Substitutions in an antibody Fv modelled against a DUF4258 protein

The starting design was an antibody Fv set against the strands and loops of a DUF4258 domain-containing protein from Candidatus Gottesmanbacteria. Nothing was tested at the bench, so all structures and effects on binding here are computed predictions.

Target sequence: MMKIRYTKHAALEKLAILEQHNFVVTRRQIREIIFRPDHQEPGKHPFQFIASKQVDERHILRVVYRKDDDIIIVITFYPAEIGRYY

Starting design: VH: EVQLLESGGGVVQPGGSLRLSCAASGFTLSIINMNWVRQAPGRGLEWVSAISGGIGYTYYADSVKGRFTISRDNSKNTLYLQMNSLRAEDTAVYYCAKLAGPSGSRGKIYYEAYWGQGTLVTVSS VL: DIVMTQSPLSLPVTPGEPASISCRSSQSLVDSEGNTRLDWYLQKPGQSPQLLIYLASNRASGVPDRFSGSGSGTDFTLKISRVEAEDVGVYYCMQDFLLPITFGQGTRLEIK

Numbering is sequential along each chain, and residues without a VH or VL label belong to the target. CDR-H2 lay over Pro42, Phe47 and Phe49, while CDR-L3 met His45 and Pro46. CDR-H1 and CDR-H3 gathered around the stretch from Lys67 to Ile71. Salt bridges joined VH Lys98 to Asp69 and VL Glu33 to Arg66.

1. VH Arg106→Leu changed a CDR-H3 residue that only grazed Lys3. The variant underperformed the starting design in silico. It had no reliable pose, and so marginal a contact does not explain the loss.

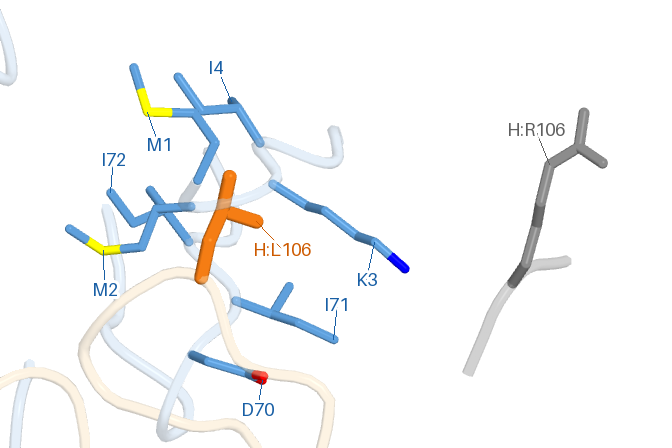
VH Arg106→Leu overlaid on the earlier pose near Lys3, with the old side chain gray, the new one orange and target residues blue. These views use one predicted model apiece and draw its polar contacts as dashes; the text goes by what most predictions agree on, which may be fewer bonds.

2. VH Tyr57→Lys + VH Tyr59→Val + VH Ser105→Ile replaced the CDR-H2 tyrosine lying on Pro42 and Phe49, its neighbour on Phe47, and a serine that brushed Lys3. This combination underperformed badly in silico. No dependable pose emerged. Stripping two rings from an aromatic patch is a plausible cause, though the substitutions were not separated.

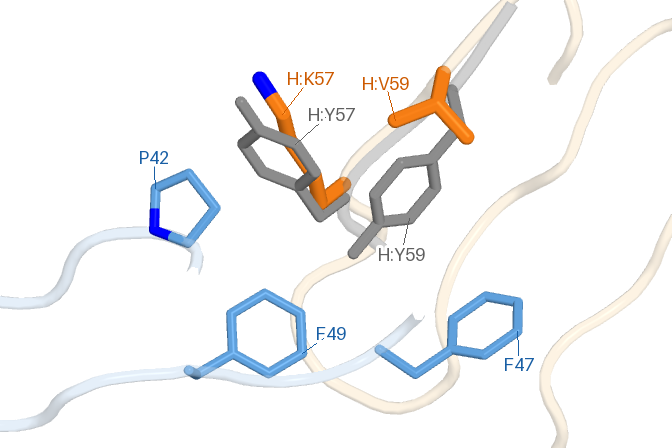
VH Tyr57→Lys + VH Tyr59→Val overlaid on the earlier pose beside Pro42, Phe47 and Phe49.

3. VH Asn33→Gly altered a CDR-H1 residue that packed on Phe47, hydrogen-bonded to the Lys67 backbone and bonded through its own backbone to Asp69. In silico, it underperformed the starting design. The pose became uncertain, perhaps because glycine has no side chain to link Phe47 and Lys67.

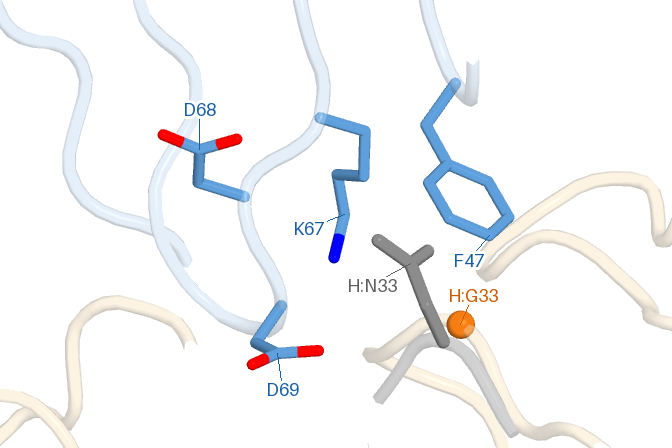
VH Asn33→Gly overlaid on the earlier pose among Phe47, Lys67 and Asp69.

4. VL Leu99→Tyr put a ring where a CDR-L3 leucine rested on Pro46. The result underperformed by a wide margin in silico. The complex could not be placed with confidence; tyrosine may be too bulky for the space beside this target loop.

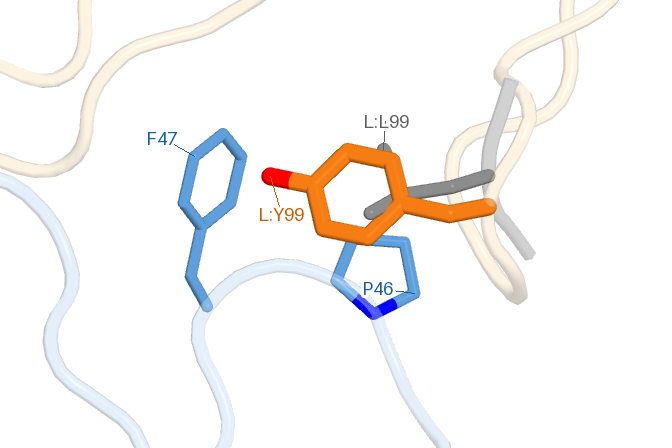
VL Leu99→Tyr next to Pro46 and Phe47.

5. VH Ile32→Leu + VH Asn33→Met + VH Ile109→Val changed residues touching, respectively, Asp69; Phe47, Lys67 and Asp69; and Arg5 and Ile71. Together they greatly underperformed in silico, and the pose was unresolved. Methionine cannot reproduce the amide's hydrogen bond, which may have mattered, but any of the three could have contributed.

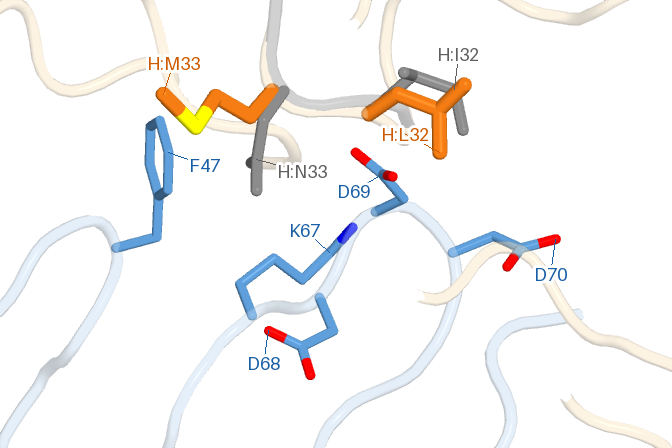
VH Ile32→Leu + VH Asn33→Met overlaid on the earlier pose near Phe47, Lys67 and Asp69.

6. VH Pro102→Arg replaced a CDR-H3 proline that sat against Asp68 and Ile71. It outperformed the starting design in silico and became the best design so far. The arginine packed on Asp68 and formed a salt bridge with it, while its backbone bonded to Asp68 and Asp69. Proline lacks a backbone NH, so gaining that donor along with a positive charge probably suited this acidic stretch. The gain came despite nearby like charges on Arg5 and Arg66 and the loss of the bond from VH Asn33 to Asp69.

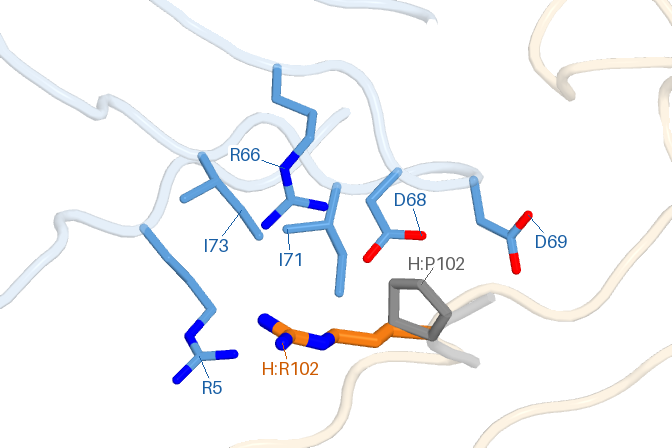
VH Pro102→Arg among Arg5, Arg66, Asp68 and Asp69.

7. VH Tyr59→Arg exchanged a ring that packed on Phe47 and by now also hydrogen-bonded to its backbone. The variant underperformed the best design so far in silico. Arginine found no stable partner, and VH Arg102 lost its bond to Asp69. A flexible, charged chain seems a poor substitute for a ring that both covers and bonds to Phe47.

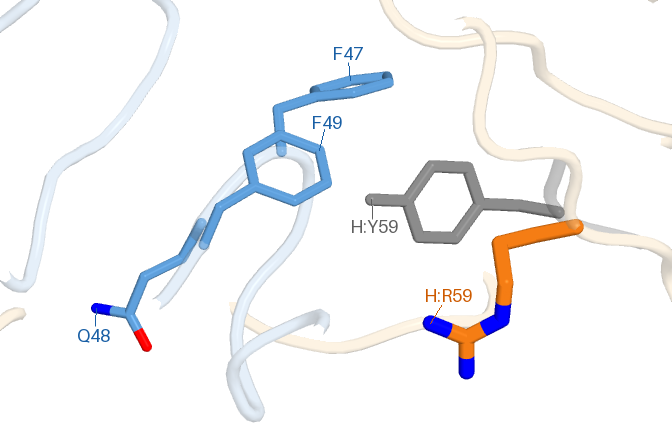
VH Tyr59→Arg beside Phe47, Gln48 and Phe49.

8. VH Arg102→Pro + VL Glu33→Arg + VL Ala56→Val reverted the residue bonded to Asp68 and Asp69, reversed a charge that met Thr7 and Arg66, and enlarged a residue with no lasting contact. In silico, the trio underperformed heavily. No credible pose was found. Undoing step 6 and facing Arg66 with another positive charge could both have hurt.

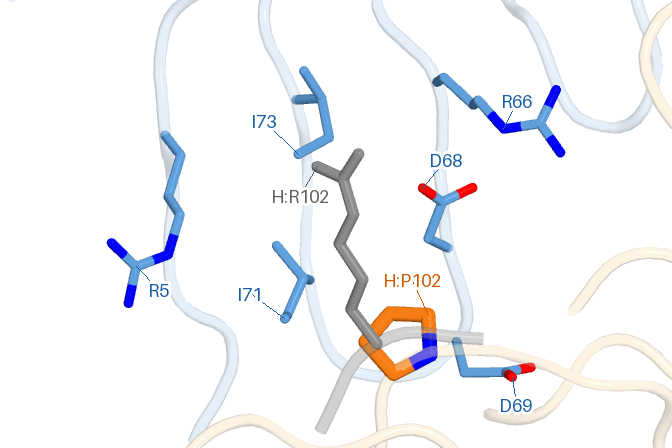
VH Arg102→Pro near Arg66, Asp68 and Asp69.

9. VH Tyr57→Leu swapped the ring on Pro42 and Phe49 for an aliphatic side chain. It underperformed sharply in silico. Leucine still touched both residues, although VH Arg102 lost its bond to Asp69. The contacts hardly account for so large a drop, but a flat ring may fit proline and phenylalanine better than a branched chain does.

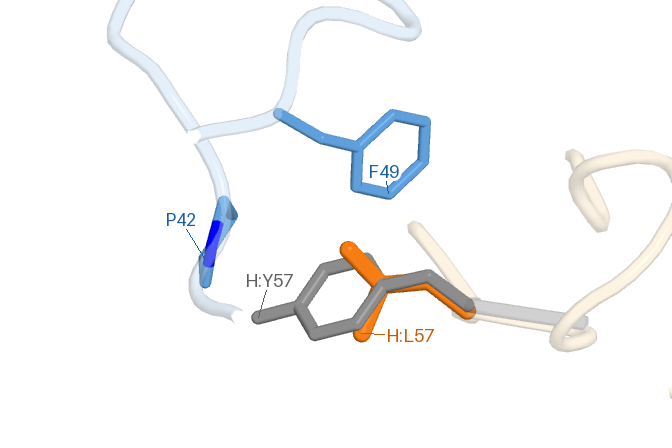
VH Tyr57→Leu against Pro42 and Phe49.

10. VH Ile51→Val + VH Tyr57→Val + VL Phe97→Gly shrank a residue skimming Phe47, the tyrosine on Pro42 and Phe49, and a CDR-L3 residue that packed on His45 and bonded to it through the backbone. Their combined effect was to underperform severely in silico. There was no trustworthy pose. Losing the tyrosine might suffice, given step 9, but the individual shares are unknown.

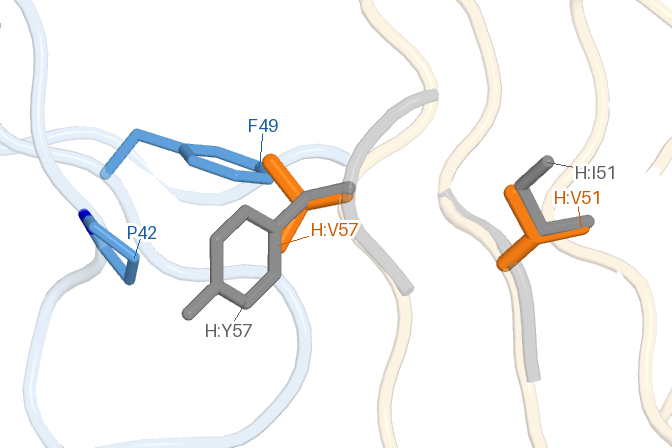
VH Ile51→Val + VH Tyr57→Val with Pro42 and Phe49.

11. VH Asn33→Asp turned the amide that met Phe47 and the Lys67 backbone into an acid of similar shape. This underperformed markedly in silico. The Fv adopted a different pose, with the aspartate on Leu12. A carboxylate cannot donate a hydrogen bond and would be unwelcome near Asp68 and Asp69, which may explain the move.

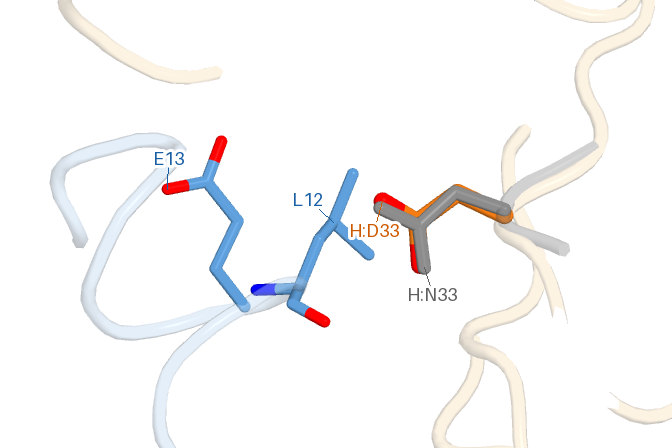
VH Asn33→Asp near Leu12 and Glu13, with the old binder overlaid on the variant's pose.

12. VH Asn33→Leu offered a nonpolar side chain of similar size at the same contact with Phe47 and Lys67. In silico, the leucine underperformed the best design so far. The pose again changed, bringing this position onto Leu12. Together with the glycine, methionine and aspartate variants, this suggested that the original pose depended on the amide.

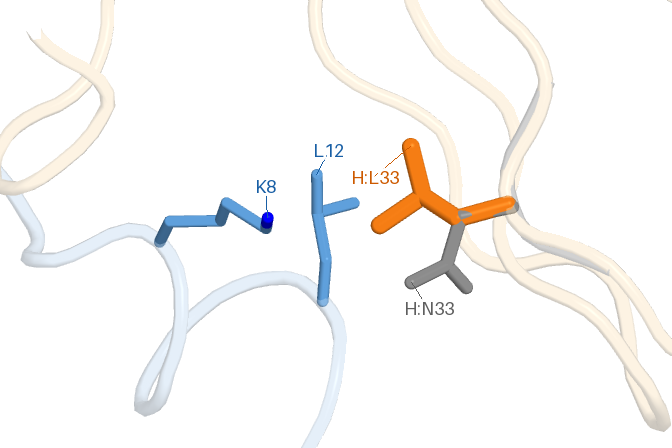
VH Asn33→Leu near Lys8 and Leu12, with the old binder overlaid on the variant's pose.

13. VL Leu99→Val shortened the side chain resting on Pro46. The valine outperformed in silico and was carried forward. It still packed on Pro46, while VH Ile55 reached Gln40 and the VH Ser103 backbone bonded to Asp68. VH Arg102 gave up its packing and salt bridge with Asp68 and its bond to Asp69, so those were evidently dispensable. A smaller residue may have let the Fv settle more comfortably, consistent with the tyrosine in step 4.

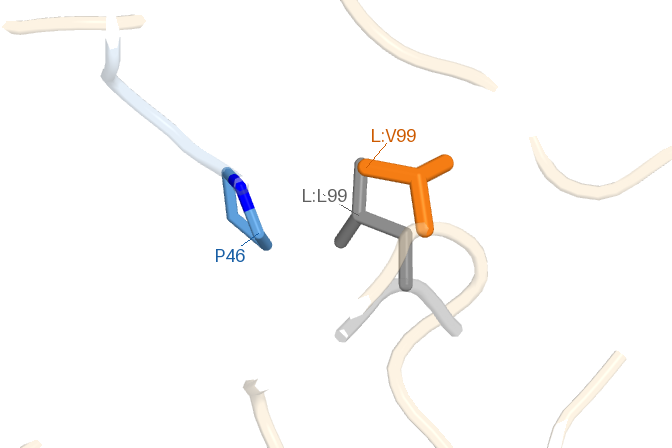
VL Leu99→Val against Pro46.

14. VH Ile31→Leu + VH Asn35→Ile + VL Val99→Ala changed a CDR-H1 residue that packed on Asp70 and bonded through its backbone to Lys67, another at the fringe of Phe47, and the valine on Pro46. The set outperformed the best design so far in silico, and all three were kept. VH Leu31 retained the backbone bond and packed on Met2, a more natural nonpolar partner. VH Ile35 only brushed Phe47, and VL Ala99 scarcely reached Pro46. However, VH Tyr59 now packed on Pro46, and VL Phe97 and VL Leu98 on Lys44. Closer seating around that loop may have helped, though no single substitution can be credited.

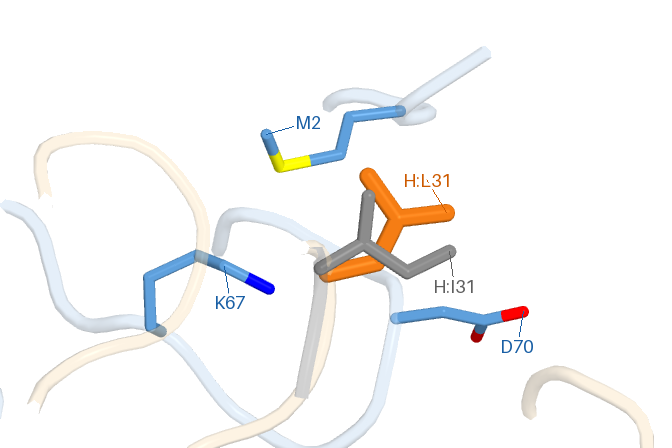
VH Ile31→Leu among Met2, Lys67 and Asp70.

15. VH Ser52→Asn + VH Arg102→Gly + VL Leu98→Phe altered a serine against Phe47 and Phe49, the arginine whose backbone now bonded to Arg66 and Asp68, and the leucine on Lys44. The variant underperformed substantially in silico. The pose shifted: VH Asn52 kept only Phe49, VH Gly102 kept only Asp68, and VL Phe98 lay on His45. VH Tyr59 left Pro46, VH Ile32 left Asp70, and VH Ser103 lost its backbone bond to Asp68. New contacts from VH Gly104 to Asp70 and VL Ala99 to Pro46 apparently did not compensate.

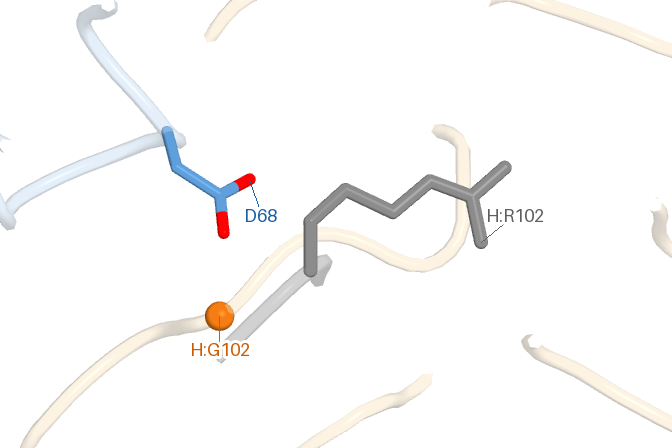
VH Arg102→Gly beside Asp68, with the old binder overlaid on the variant's pose.

16. VH Gly101→Ser + VH Ile109→Leu + VL Asp31→Arg changed a glycine grazing Asp68, an isoleucine by then out of steady contact, and a CDR-L1 aspartate on His45. In silico, the result was about level with the best design so far and was not adopted. The serine hydrogen-bonded to Asp68, the leucine stayed clear of the target, and the arginine kept His45 but approached the like-charged Arg66. VH Leu31 gained Asp70, while VL Glu33 lost its packing on Thr7 and Arg66, and VL Phe97 left Lys44. Gains and losses may have cancelled.

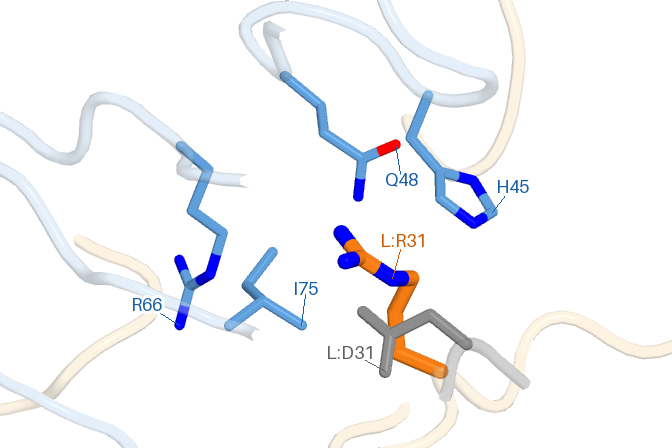
VL Asp31→Arg near His45, Gln48, Arg66 and Ile75.

17. VH Tyr110→Ile replaced a CDR-H3 ring at the edge of Asp69. It made little difference in silico and was set aside. Isoleucine was equally peripheral, suggesting that this ring contributed little to the interface.

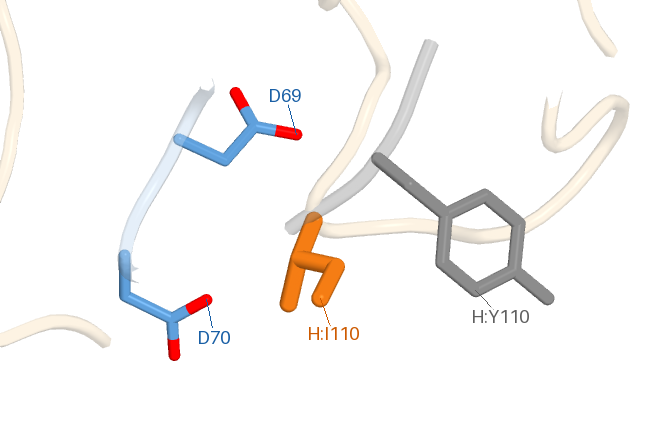
VH Tyr110→Ile near Asp69 and Asp70.

18. VH Arg102→Asn put a shorter, neutral residue at the position whose backbone bonded to Arg66 and Asp68. It underperformed in silico. Like glycine in step 15, asparagine kept only the Asp68 bond. A free backbone NH therefore seemed insufficient; arginine's length or charge may help position the loop.

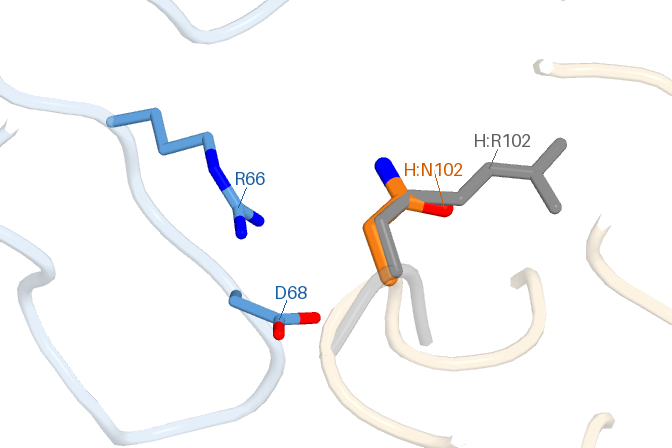
VH Arg102→Asn beside Arg66 and Asp68.

The best design overall came from step 14 and differed from the start by VH Ile31→Leu + VH Asn35→Ile + VH Pro102→Arg + VL Leu99→Ala. It far outperformed the starting design in silico, with a confidently predicted interface.

Final design: VH: EVQLLESGGGVVQPGGSLRLSCAASGFTLSLINMIWVRQAPGRGLEWVSAISGGIGYTYYADSVKGRFTISRDNSKNTLYLQMNSLRAEDTAVYYCAKLAGRSGSRGKIYYEAYWGQGTLVTVSS VL: DIVMTQSPLSLPVTPGEPASISCRSSQSLVDSEGNTRLDWYLQKPGQSPQLLIYLASNRASGVPDRFSGSGSGTDFTLKISRVEAEDVGVYYCMQDFLAPITFGQGTRLEIK

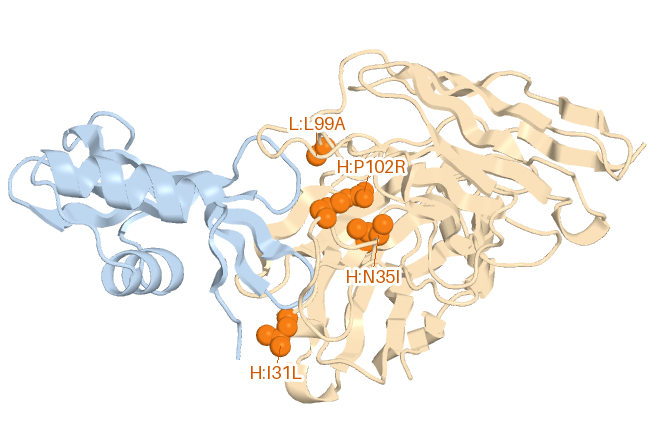
The final complex, with the target pale blue, the binder pale orange and side chains differing from the start as orange spheres.

For this target, the predictions favored aromatic cover over Pro42, Pro46, Phe47 and Phe49, supplied by VH Tyr57 and VH Tyr59, and an amide at VH Asn33 linking Phe47 to the Lys67 backbone. Along Arg66 to Asp69, they favored arginine at VH position 102, with hydrogen bonds from it and VH Ser103. The salt bridges from VH Lys98 to Asp69 and VL Glu33 to Arg66 persisted, as did VL Phe97 on His45, although none was tested alone. Beside Pro46, a small nonpolar residue at VL position 99 was preferred. The changes to avoid, by these predictions, were bulk at that position, removal of either CDR-H2 tyrosine, replacement of VH Asn33, especially by an acid, and proline or a short side chain at VH position 102.